The target is an AIG2-like gamma-glutamyl cyclotransferase from Alkalimonas, or possibly one domain of it. The binding site lay on a group of β-strands and their neighboring loops.

Target sequence: MVSLTLWLLWLWWPAPFFFTPDESVEYQQPSYQLFAYGTLRNRFVRKLVTGGDVKVTVDELAGFEREGLNIVANEAAVTVGVRMQVSKRQMQRLDRYERLGLRYCRFQVFLTSGEQAWVYQRLNGEGCEQQQQ

Starting binder, a nanobody: QVQLAESGGGLVQPGGSLRLSCSASGGISLNNAVGWYRQAPGKQRELVASITSFNGRRTNYADSVKGRFTISRDNVEKRVYLEMNNLKPEDTAVYYCNALNRYNSYWGQGTQVTVSS

Predicted starting complex, target first:
């Protein structure tokens, strides 16, 4: 006997529903600002991941170049993307979607607008603490 | 609760120079992203310069200060500097250091910079 809730969770089976970030990740703020340069620029993807209709503003991140679904350091480059304000719960969903600690790391940056935001960068195999140094 | 300390502000003639310094205590790290903001009376706070990654390689500047201001990081002294040259009256403001880490954003109390004859 499979409930509607269990069936909907199963639709996400290869996705973030079964992933949980490391317990050391803390969600102490009521909201977070995110800069997205990849799939989260698509409104449909954002709605599925965050569970809401999160509004975005175009912004830029200097010193990084976009390579597919990743960013790499390049002092001459500027990456165009969107920034968005998300709730604590939405940030937890985003961390699961990005498989924080397994596929992606995140760190805080200053955008060219002067806004502060989190950005995801693919894990390079050294662990997220090493990668941010 | 302030755990960043700015220093180096003061009164200076137009065309003069100042070096602002930012240091941290209480477990706050300056190894991640650090920015300098300023706020003049009646104006919105604006980002002046930022240093966002490894050993000072990723800096950004507001157009109004490019070529005159330089942000740098000293990993040995664990300080971030803002070197301000060719100062103009328009640079008069309270300057704030802002440090970002994995979870939080930290601000200092600010240091006054006044450029006047």
């Amino acid at each position: 006997m499979v409930s509607l809730t269990l069936w909907l969770l199963w639709l996400w089976w290869p996705a973030p529903f079964f992933f949980t970030p490391d317990e050391s990740v803390e969600y102490q703020q009521p909201s977070y600002q995110l800069f997205a340069y990849g799939t989260l620029r698509n409104r449909f993807v954002r709605k599925l991941v965050t569970g809401g209709d999160v509004k975005v503003t175009v912004d830029e991140l200097a010193g990084f170049e976009r390579e597919g679904l990743n960013i790499v350091a390049n002092e001459a480059a500027v990456t165009v993307g969107v920034r968005m304000q998300v709730s604590k719960r939405q940030m937890q969903r985003l961390d699961r979607y990005e498989r924080l600690g397994l596929r992606y790391c995140r760190f805080q940056v200053f955008l060219t607008s002067g806004e502060q935001a989190w950005v995801y960068q693919r894990l390079n195999g050294e662990g997220c603490e090493q990668q941010q140094q | 609760q302030v755990q960043l300390a700015e220093s180096g502000g003061g009164l200076v003639q137009p065309g003069g120079s100042l070096r602002l310094s930012c240091s941290a205590s209480g477990g706050i790290s300056l190894n991640n992203a650090v920015g300098w903001y300023r706020q003049a009376p009646g104006k919105q706070r604006e980002l002046v310069a930022s240093i966002t990654s490894f050993n000072g390689r990723r800096t950004n500047y507001a157009d109004s200060v490019k070529g005159r201001f330089t942000i740098s990081r000293d990993n040995v002294e664990k300080r971030v500097y803002l070197e301000m040259n060719n100062l103009k009256p328009e640079d008069t403001a309270v300057y704030y250091c802002n440090a970002l880490n994995r979870y939080n954003s930290y601000w200092g109390q600010g240091t006054q910079v006044t450029v006047s004859s």

Residues are numbered sequentially along each chain, without an antibody numbering scheme. All structures and binding outcomes were predictions, with no measured affinities behind them.

At the start, the binder's Ala33, Tyr37, Leu47, Ser50 and Leu100 gathered around target Phe110. Its CDR2 loop reached target Glu75 and Gln131 to Gln133, while CDR3 hydrogen-bonded to Ser24, Gln29, Gln108 and Gln116. Each step mutated the best design so far, called the reference, and was compared with it.

## Step 1: positions 53, 54 and 100

The binder received Ser53→Asn and Phe54→Tyr in CDR2, and Leu100→Ile in CDR3. Ser53 had no lasting contact, Phe54 rested on target Gln131 to Gln133, and Leu100 lay against Gln108, Val109, Phe110 and Gln116. The combination was predicted to impair binding. No reliable pose emerged. Isoleucine's branching near the backbone may have fitted poorly, but the three effects could not be separated.

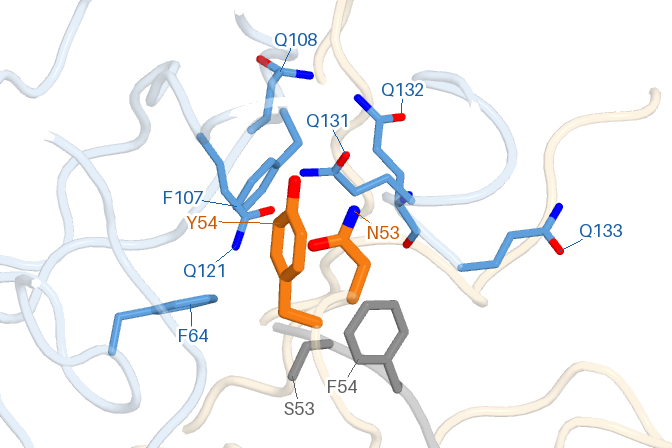
Phe54→Tyr and Ser53→Asn overlaid on the reference pose near target Phe107 and Gln131 to Gln133, with old side chains gray, new ones orange and target residues blue. In every panel, a dashed line is a polar contact in that particular model; the text goes by what most predictions agree on, which may be fewer bonds.

## Step 2: positions 58 and 100

Arg58→Pro changed a CDR2 residue that grazed target Gly63 and Glu75, while Leu100→Arg replaced the leucine beside Phe110. This pair was computed to be unfavorable, and the binder could not be placed with confidence. A charge in a hydrophobic contact could have been costly, as could proline's backbone constraint.

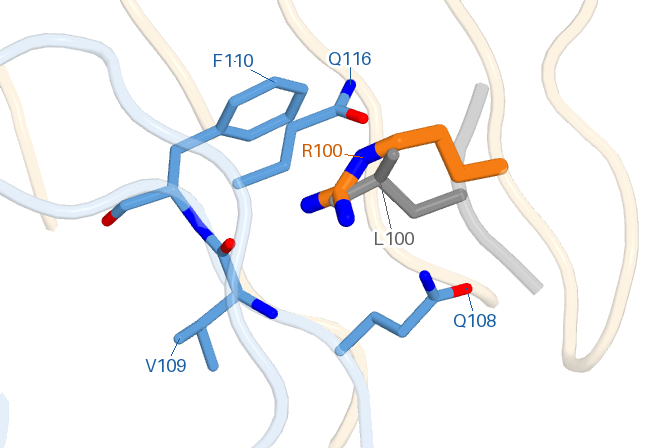
Leu100→Arg beside target Gln108, Val109, Phe110 and Gln116.

## Step 3: position 35

Gly35→Pro altered a CDR1 residue in slight contact with target Phe110. The mutation was predicted to impair binding and left no dependable pose. Proline adds bulk and lacks a backbone NH, so it may have crowded Phe110 or disturbed the binder's own strand.

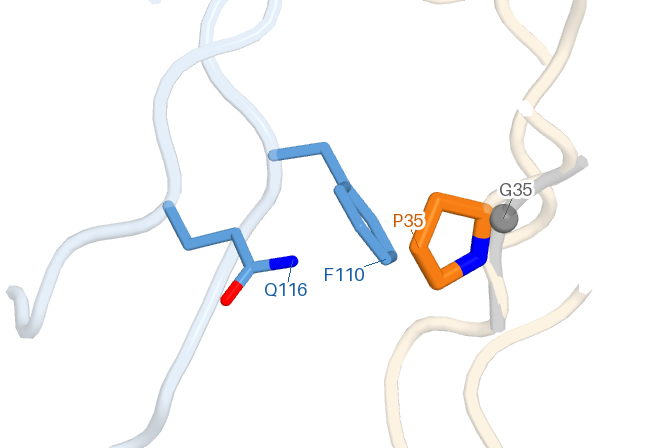
Gly35→Pro overlaid on the reference pose near target Phe110 and Gln116.

## Step 4: positions 57 and 101

Arg57→Pro in CDR2 came with Asn101→Asp in CDR3. Arg57 had leaned on target Glu75, and Asn101 had brushed Gln108 and Trp118. Predicted binding was essentially unchanged, so the reference stayed. Pro57 only skimmed Glu75, and Asp101 kept the same light contacts, suggesting that neither original side chain contributed much.

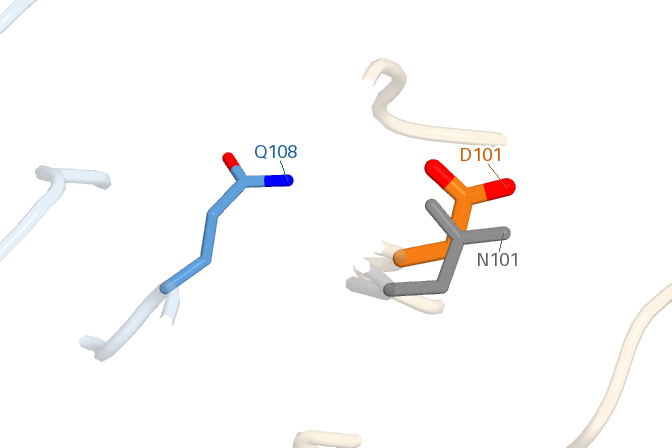
Asn101→Asp next to target Gln108.

## Step 5: positions 32 and 104

The mutations were Asn32→Tyr in CDR1 and Asn104→Gly in CDR3. Asn32 had scarcely reached target Gln132, whereas Asn104 hydrogen-bonded to Gln29 and, through its backbone, to Gln108. Together they were predicted to improve binding, and both entered the reference.

Tyr32 lay against target Phe107 and hydrogen-bonded to the Gln108 backbone. Gly104 lost the Gln29 bond but kept its backbone bond, which needs no side chain. The aromatic contact plausibly outweighed that loss, although neither mutation was tested alone.

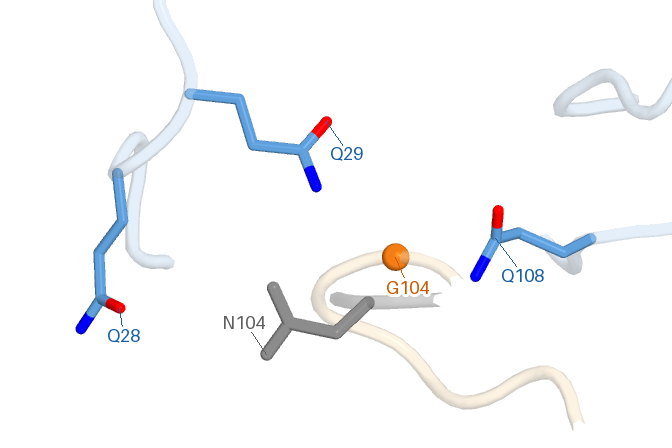
Asn104→Gly with target Gln28, Gln29 and Gln108.

## Step 6: positions 35, 57 and 58

Gly35→Ser was combined with Arg57→Gln and Arg58→Asp. Gly35 and Arg57 lightly touched target Phe110 and Glu75, respectively, and Arg58 rested on Gly63. The set was computed to be strongly unfavorable, with no credible pose. Serine may have crowded Phe110, or trading two positive charges for a negative one near Glu75 may have caused repulsion.

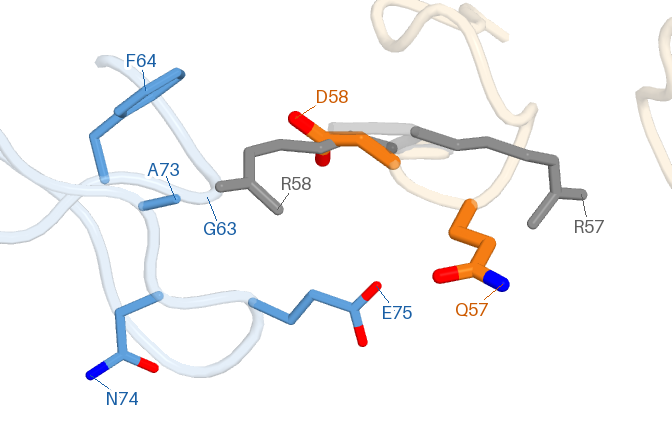
Arg58→Asp and Arg57→Gln overlaid on the reference pose near target Gly63, Phe64 and Glu75.

## Step 7: positions 33, 34 and 104

Ala33→Trp and Val34→Leu enlarged two CDR1 residues that grazed target Phe110. Gly104→Ser changed the CDR3 residue whose backbone bonded to Gln108. Binding was predicted to be greatly impaired, and the pose became uncertain. Tryptophan, the largest addition, was a likely culprit, but this step alone could not show that.

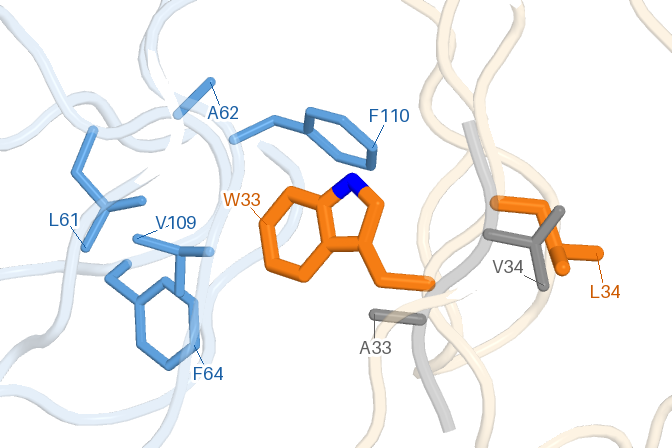
Ala33→Trp and Val34→Leu near target Phe64, Val109 and Phe110.

## Step 8: position 33

Ala33→Trp was then made alone, replacing the methyl group at the edge of target Phe110. It too was computed to be strongly unfavorable and gave no trustworthy pose. Tryptophan was therefore sufficient for a large predicted loss, probably because it took space that Phe110 needed. A light contact need not mean spare room.

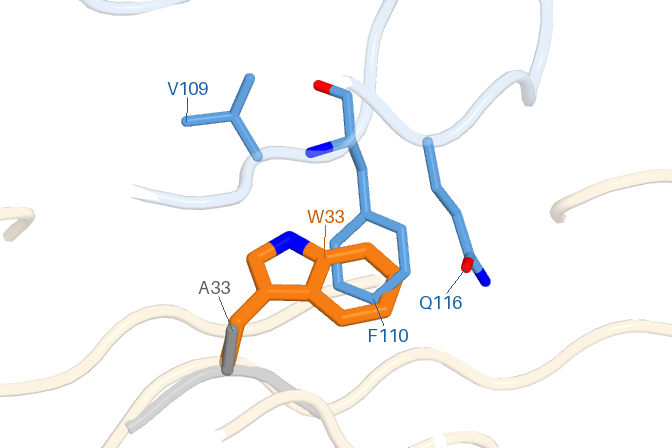
Ala33→Trp overlaid on the reference pose beside target Val109, Phe110 and Gln116.

## Step 9: positions 34 and 100

Val34→Asn accompanied Leu100→Val. Val34 had little contact with target Phe110, while Leu100 covered Gln108 to Phe110 and Gln116. The pair was predicted to impair binding severely, and no convincing complex formed. Residue 34 usually faces a nanobody's core, where a polar group is costly, and the shorter valine at 100 may have left a gap. Every replacement of Leu100 had fared poorly, though always alongside other mutations.

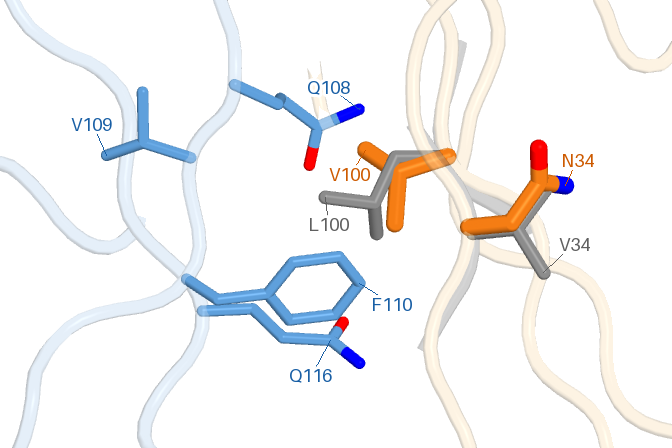
Leu100→Val and Val34→Asn overlaid on the reference pose near target Gln108 to Phe110 and Gln116.

## Step 10: positions 30, 53 and 55

Leu30→Ser in CDR1 joined Ser53→Asn and Asn55→Arg in CDR2. Leu30 had no persistent contact, Ser53 brushed target Gln133, and Asn55 hydrogen-bonded to Gln121. The trio was computed to be favorable and became the reference.

Arg55 formed a salt bridge with target Glu126, Asn53 grazed Phe107 and Gln108, and Ser30 stayed clear of the target. Binder Tyr37 gained packing against Gly114, while Tyr32 lost its hold on Phe107 and Gln108, and Leu100 left Val109. The salt bridge may have helped, but credit belonged to the set.

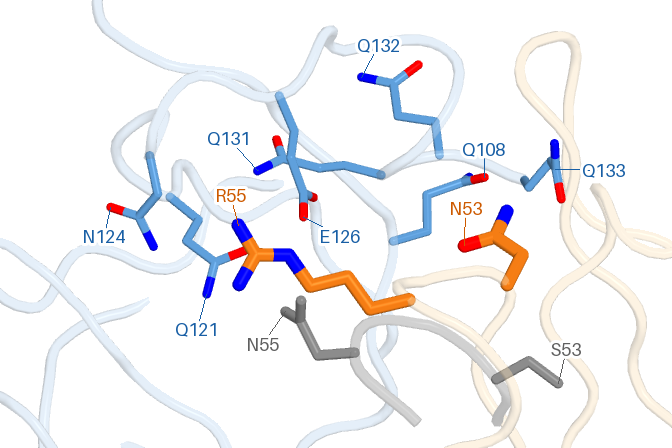
Asn55→Arg and Ser53→Asn with target Gln108, Gln121, Glu126 and Gln133.

## Step 11: position 31

Asn31→Ile replaced a CDR1 residue that just reached target Gln133. The prediction was for impaired binding. Ile31 found no stable partner, and the pose shifted. Binder Tyr32 regained target Phe107 and Gln108, but Tyr37 lost its packing on Gly114, Phe54 left Gln121, and the Arg55 salt bridge broke. Those losses apparently outweighed the gains, though the contacts did not explain the shift.

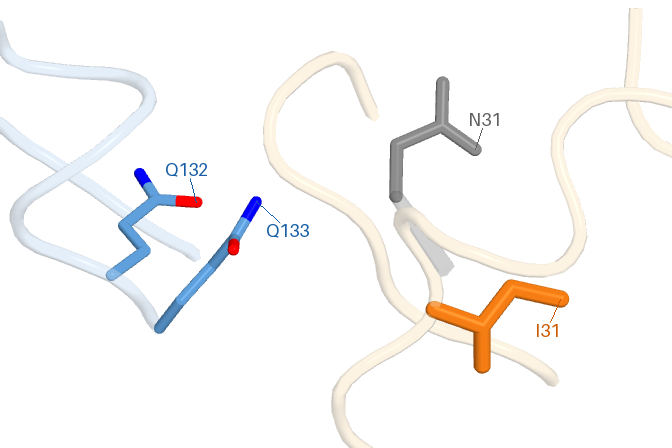
Asn31→Ile near target Gln132 and Gln133.

## Step 12: position 102

Arg102→Gly removed a CDR3 side chain that skimmed target Ser24, Gln29, Gln108 and Trp118. This was computed to be unfavorable. The Gly102 backbone hydrogen-bonded to Gln108, but neighboring Asn101 lost its own backbone bond to that residue. One bond merely replaced another, so the cost perhaps came from lost light contacts and a floppier loop.

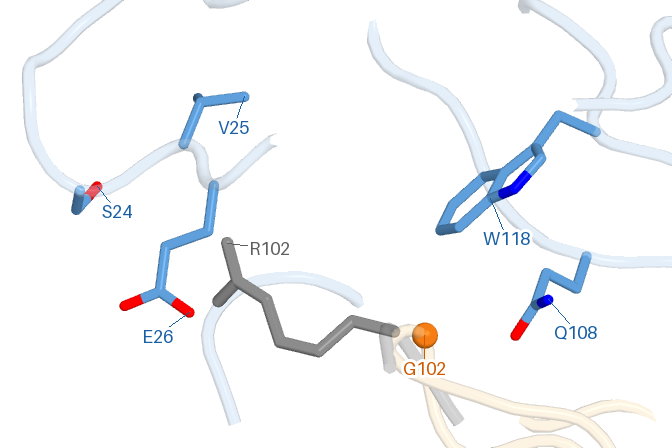
Arg102→Gly with target Ser24, Glu26, Gln108 and Trp118.

## Step 13: position 50

Ser50→Asn enlarged a CDR2 residue lying directly against target Phe110. A large impairment of binding was predicted, with no well-defined pose. The bulkier amide probably lacked both room and hydrogen-bond partners beside the aromatic ring.

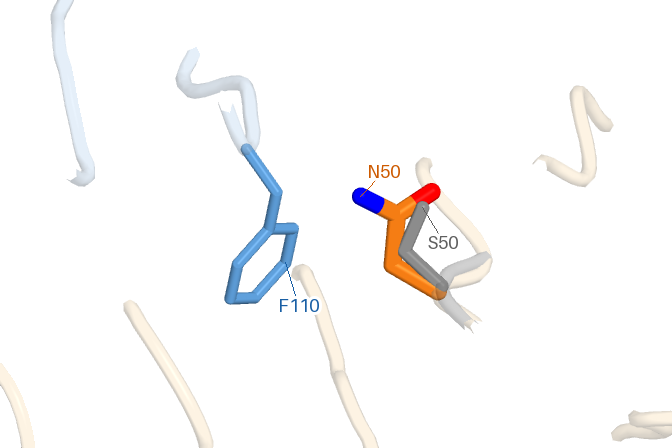
Ser50→Asn overlaid on the reference pose beside target Phe110.

## Step 14: positions 33, 35 and 54

Ala33→Leu and Gly35→Asp in CDR1 were made with Phe54→Met in CDR2. Ala33 pressed on target Phe110, Gly35 grazed it, and Phe54 by now sat against Phe64, Phe107 and Gln121. The combination was computed to be highly unfavorable and yielded no reliable placement. Crowding around Phe110 would fit the earlier results at 33 and 35, but burying a charge or losing an aromatic ring could also have contributed.

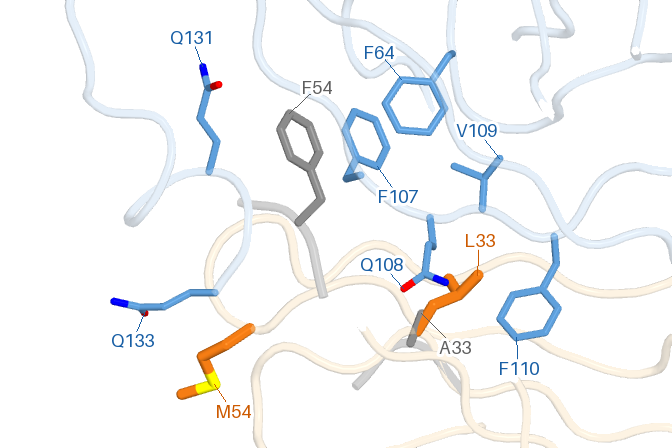
Phe54→Met and Ala33→Leu overlaid on the reference pose near target Phe64, Phe107 and Phe110.

## Step 15: position 55

Arg55→Leu replaced the CDR2 residue that formed the salt bridge with target Glu126. On its own, this mutation was predicted to improve binding, and it was kept.

Leu55 nestled against target Phe64, Ile71, Val72 and Gln121, and its backbone hydrogen-bonded to Gln121. Binder Ala33, Thr52 and Asn53 gained packing against Gln108, Phe110 and Phe107, respectively. Covering a hydrophobic patch was probably worth more than the salt bridge, since water competes for charged groups at a protein's surface.

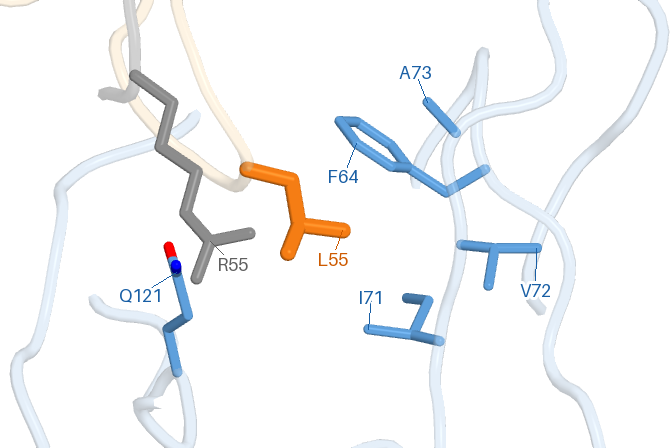
Arg55→Leu, with the previous binder overlaid on the new pose, beside target Phe64, Ile71, Val72 and Gln121.

## The design and its interface

The design from step 15 was the best overall, carrying Leu30→Ser, Asn32→Tyr, Ser53→Asn, Asn55→Leu and Asn104→Gly. Its predicted binding was much improved over the start, although the modelled interface was only moderately certain.

Final sequence: QVQLAESGGGLVQPGGSLRLSCSASGGISSNYAVGWYRQAPGKQRELVASITNFLGRRTNYADSVKGRFTISRDNVEKRVYLEMNNLKPEDTAVYYCNALNRYGSYWGQGTQVTVSS

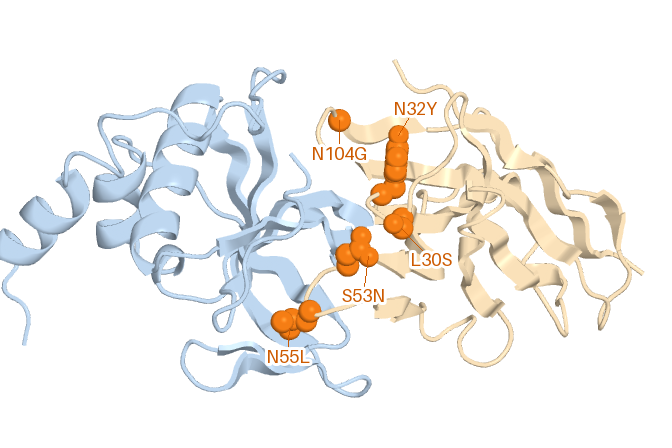
The whole final complex, with the target pale blue, the binder pale orange and side chains that differ from the start as orange spheres.

The predictions favored a close fit around target Phe110, with small binder residues at 33, 35 and 50, enclosed by Tyr37, Leu47, Thr52 and Leu100. They also favored hydrophobic side chains over target Phe64, Ile71 and Phe107, supplied by the binder's aromatic Phe54 and aliphatic Leu55. At the rim, binder Tyr37 and Asn98 hydrogen-bonded to target Gln116, while the backbones of Arg102 and Tyr103 bonded to Gln133 and Gln29.

The clearest changes to avoid were added bulk at binder positions 33 and 50, proline at 35, isoleucine at 31 and glycine at 102. Evidence for keeping Val34, Phe54 and Leu100 came only from combined mutations. Above all, the predictions favored leaving room for target Phe110 while covering the neighboring hydrophobic patch.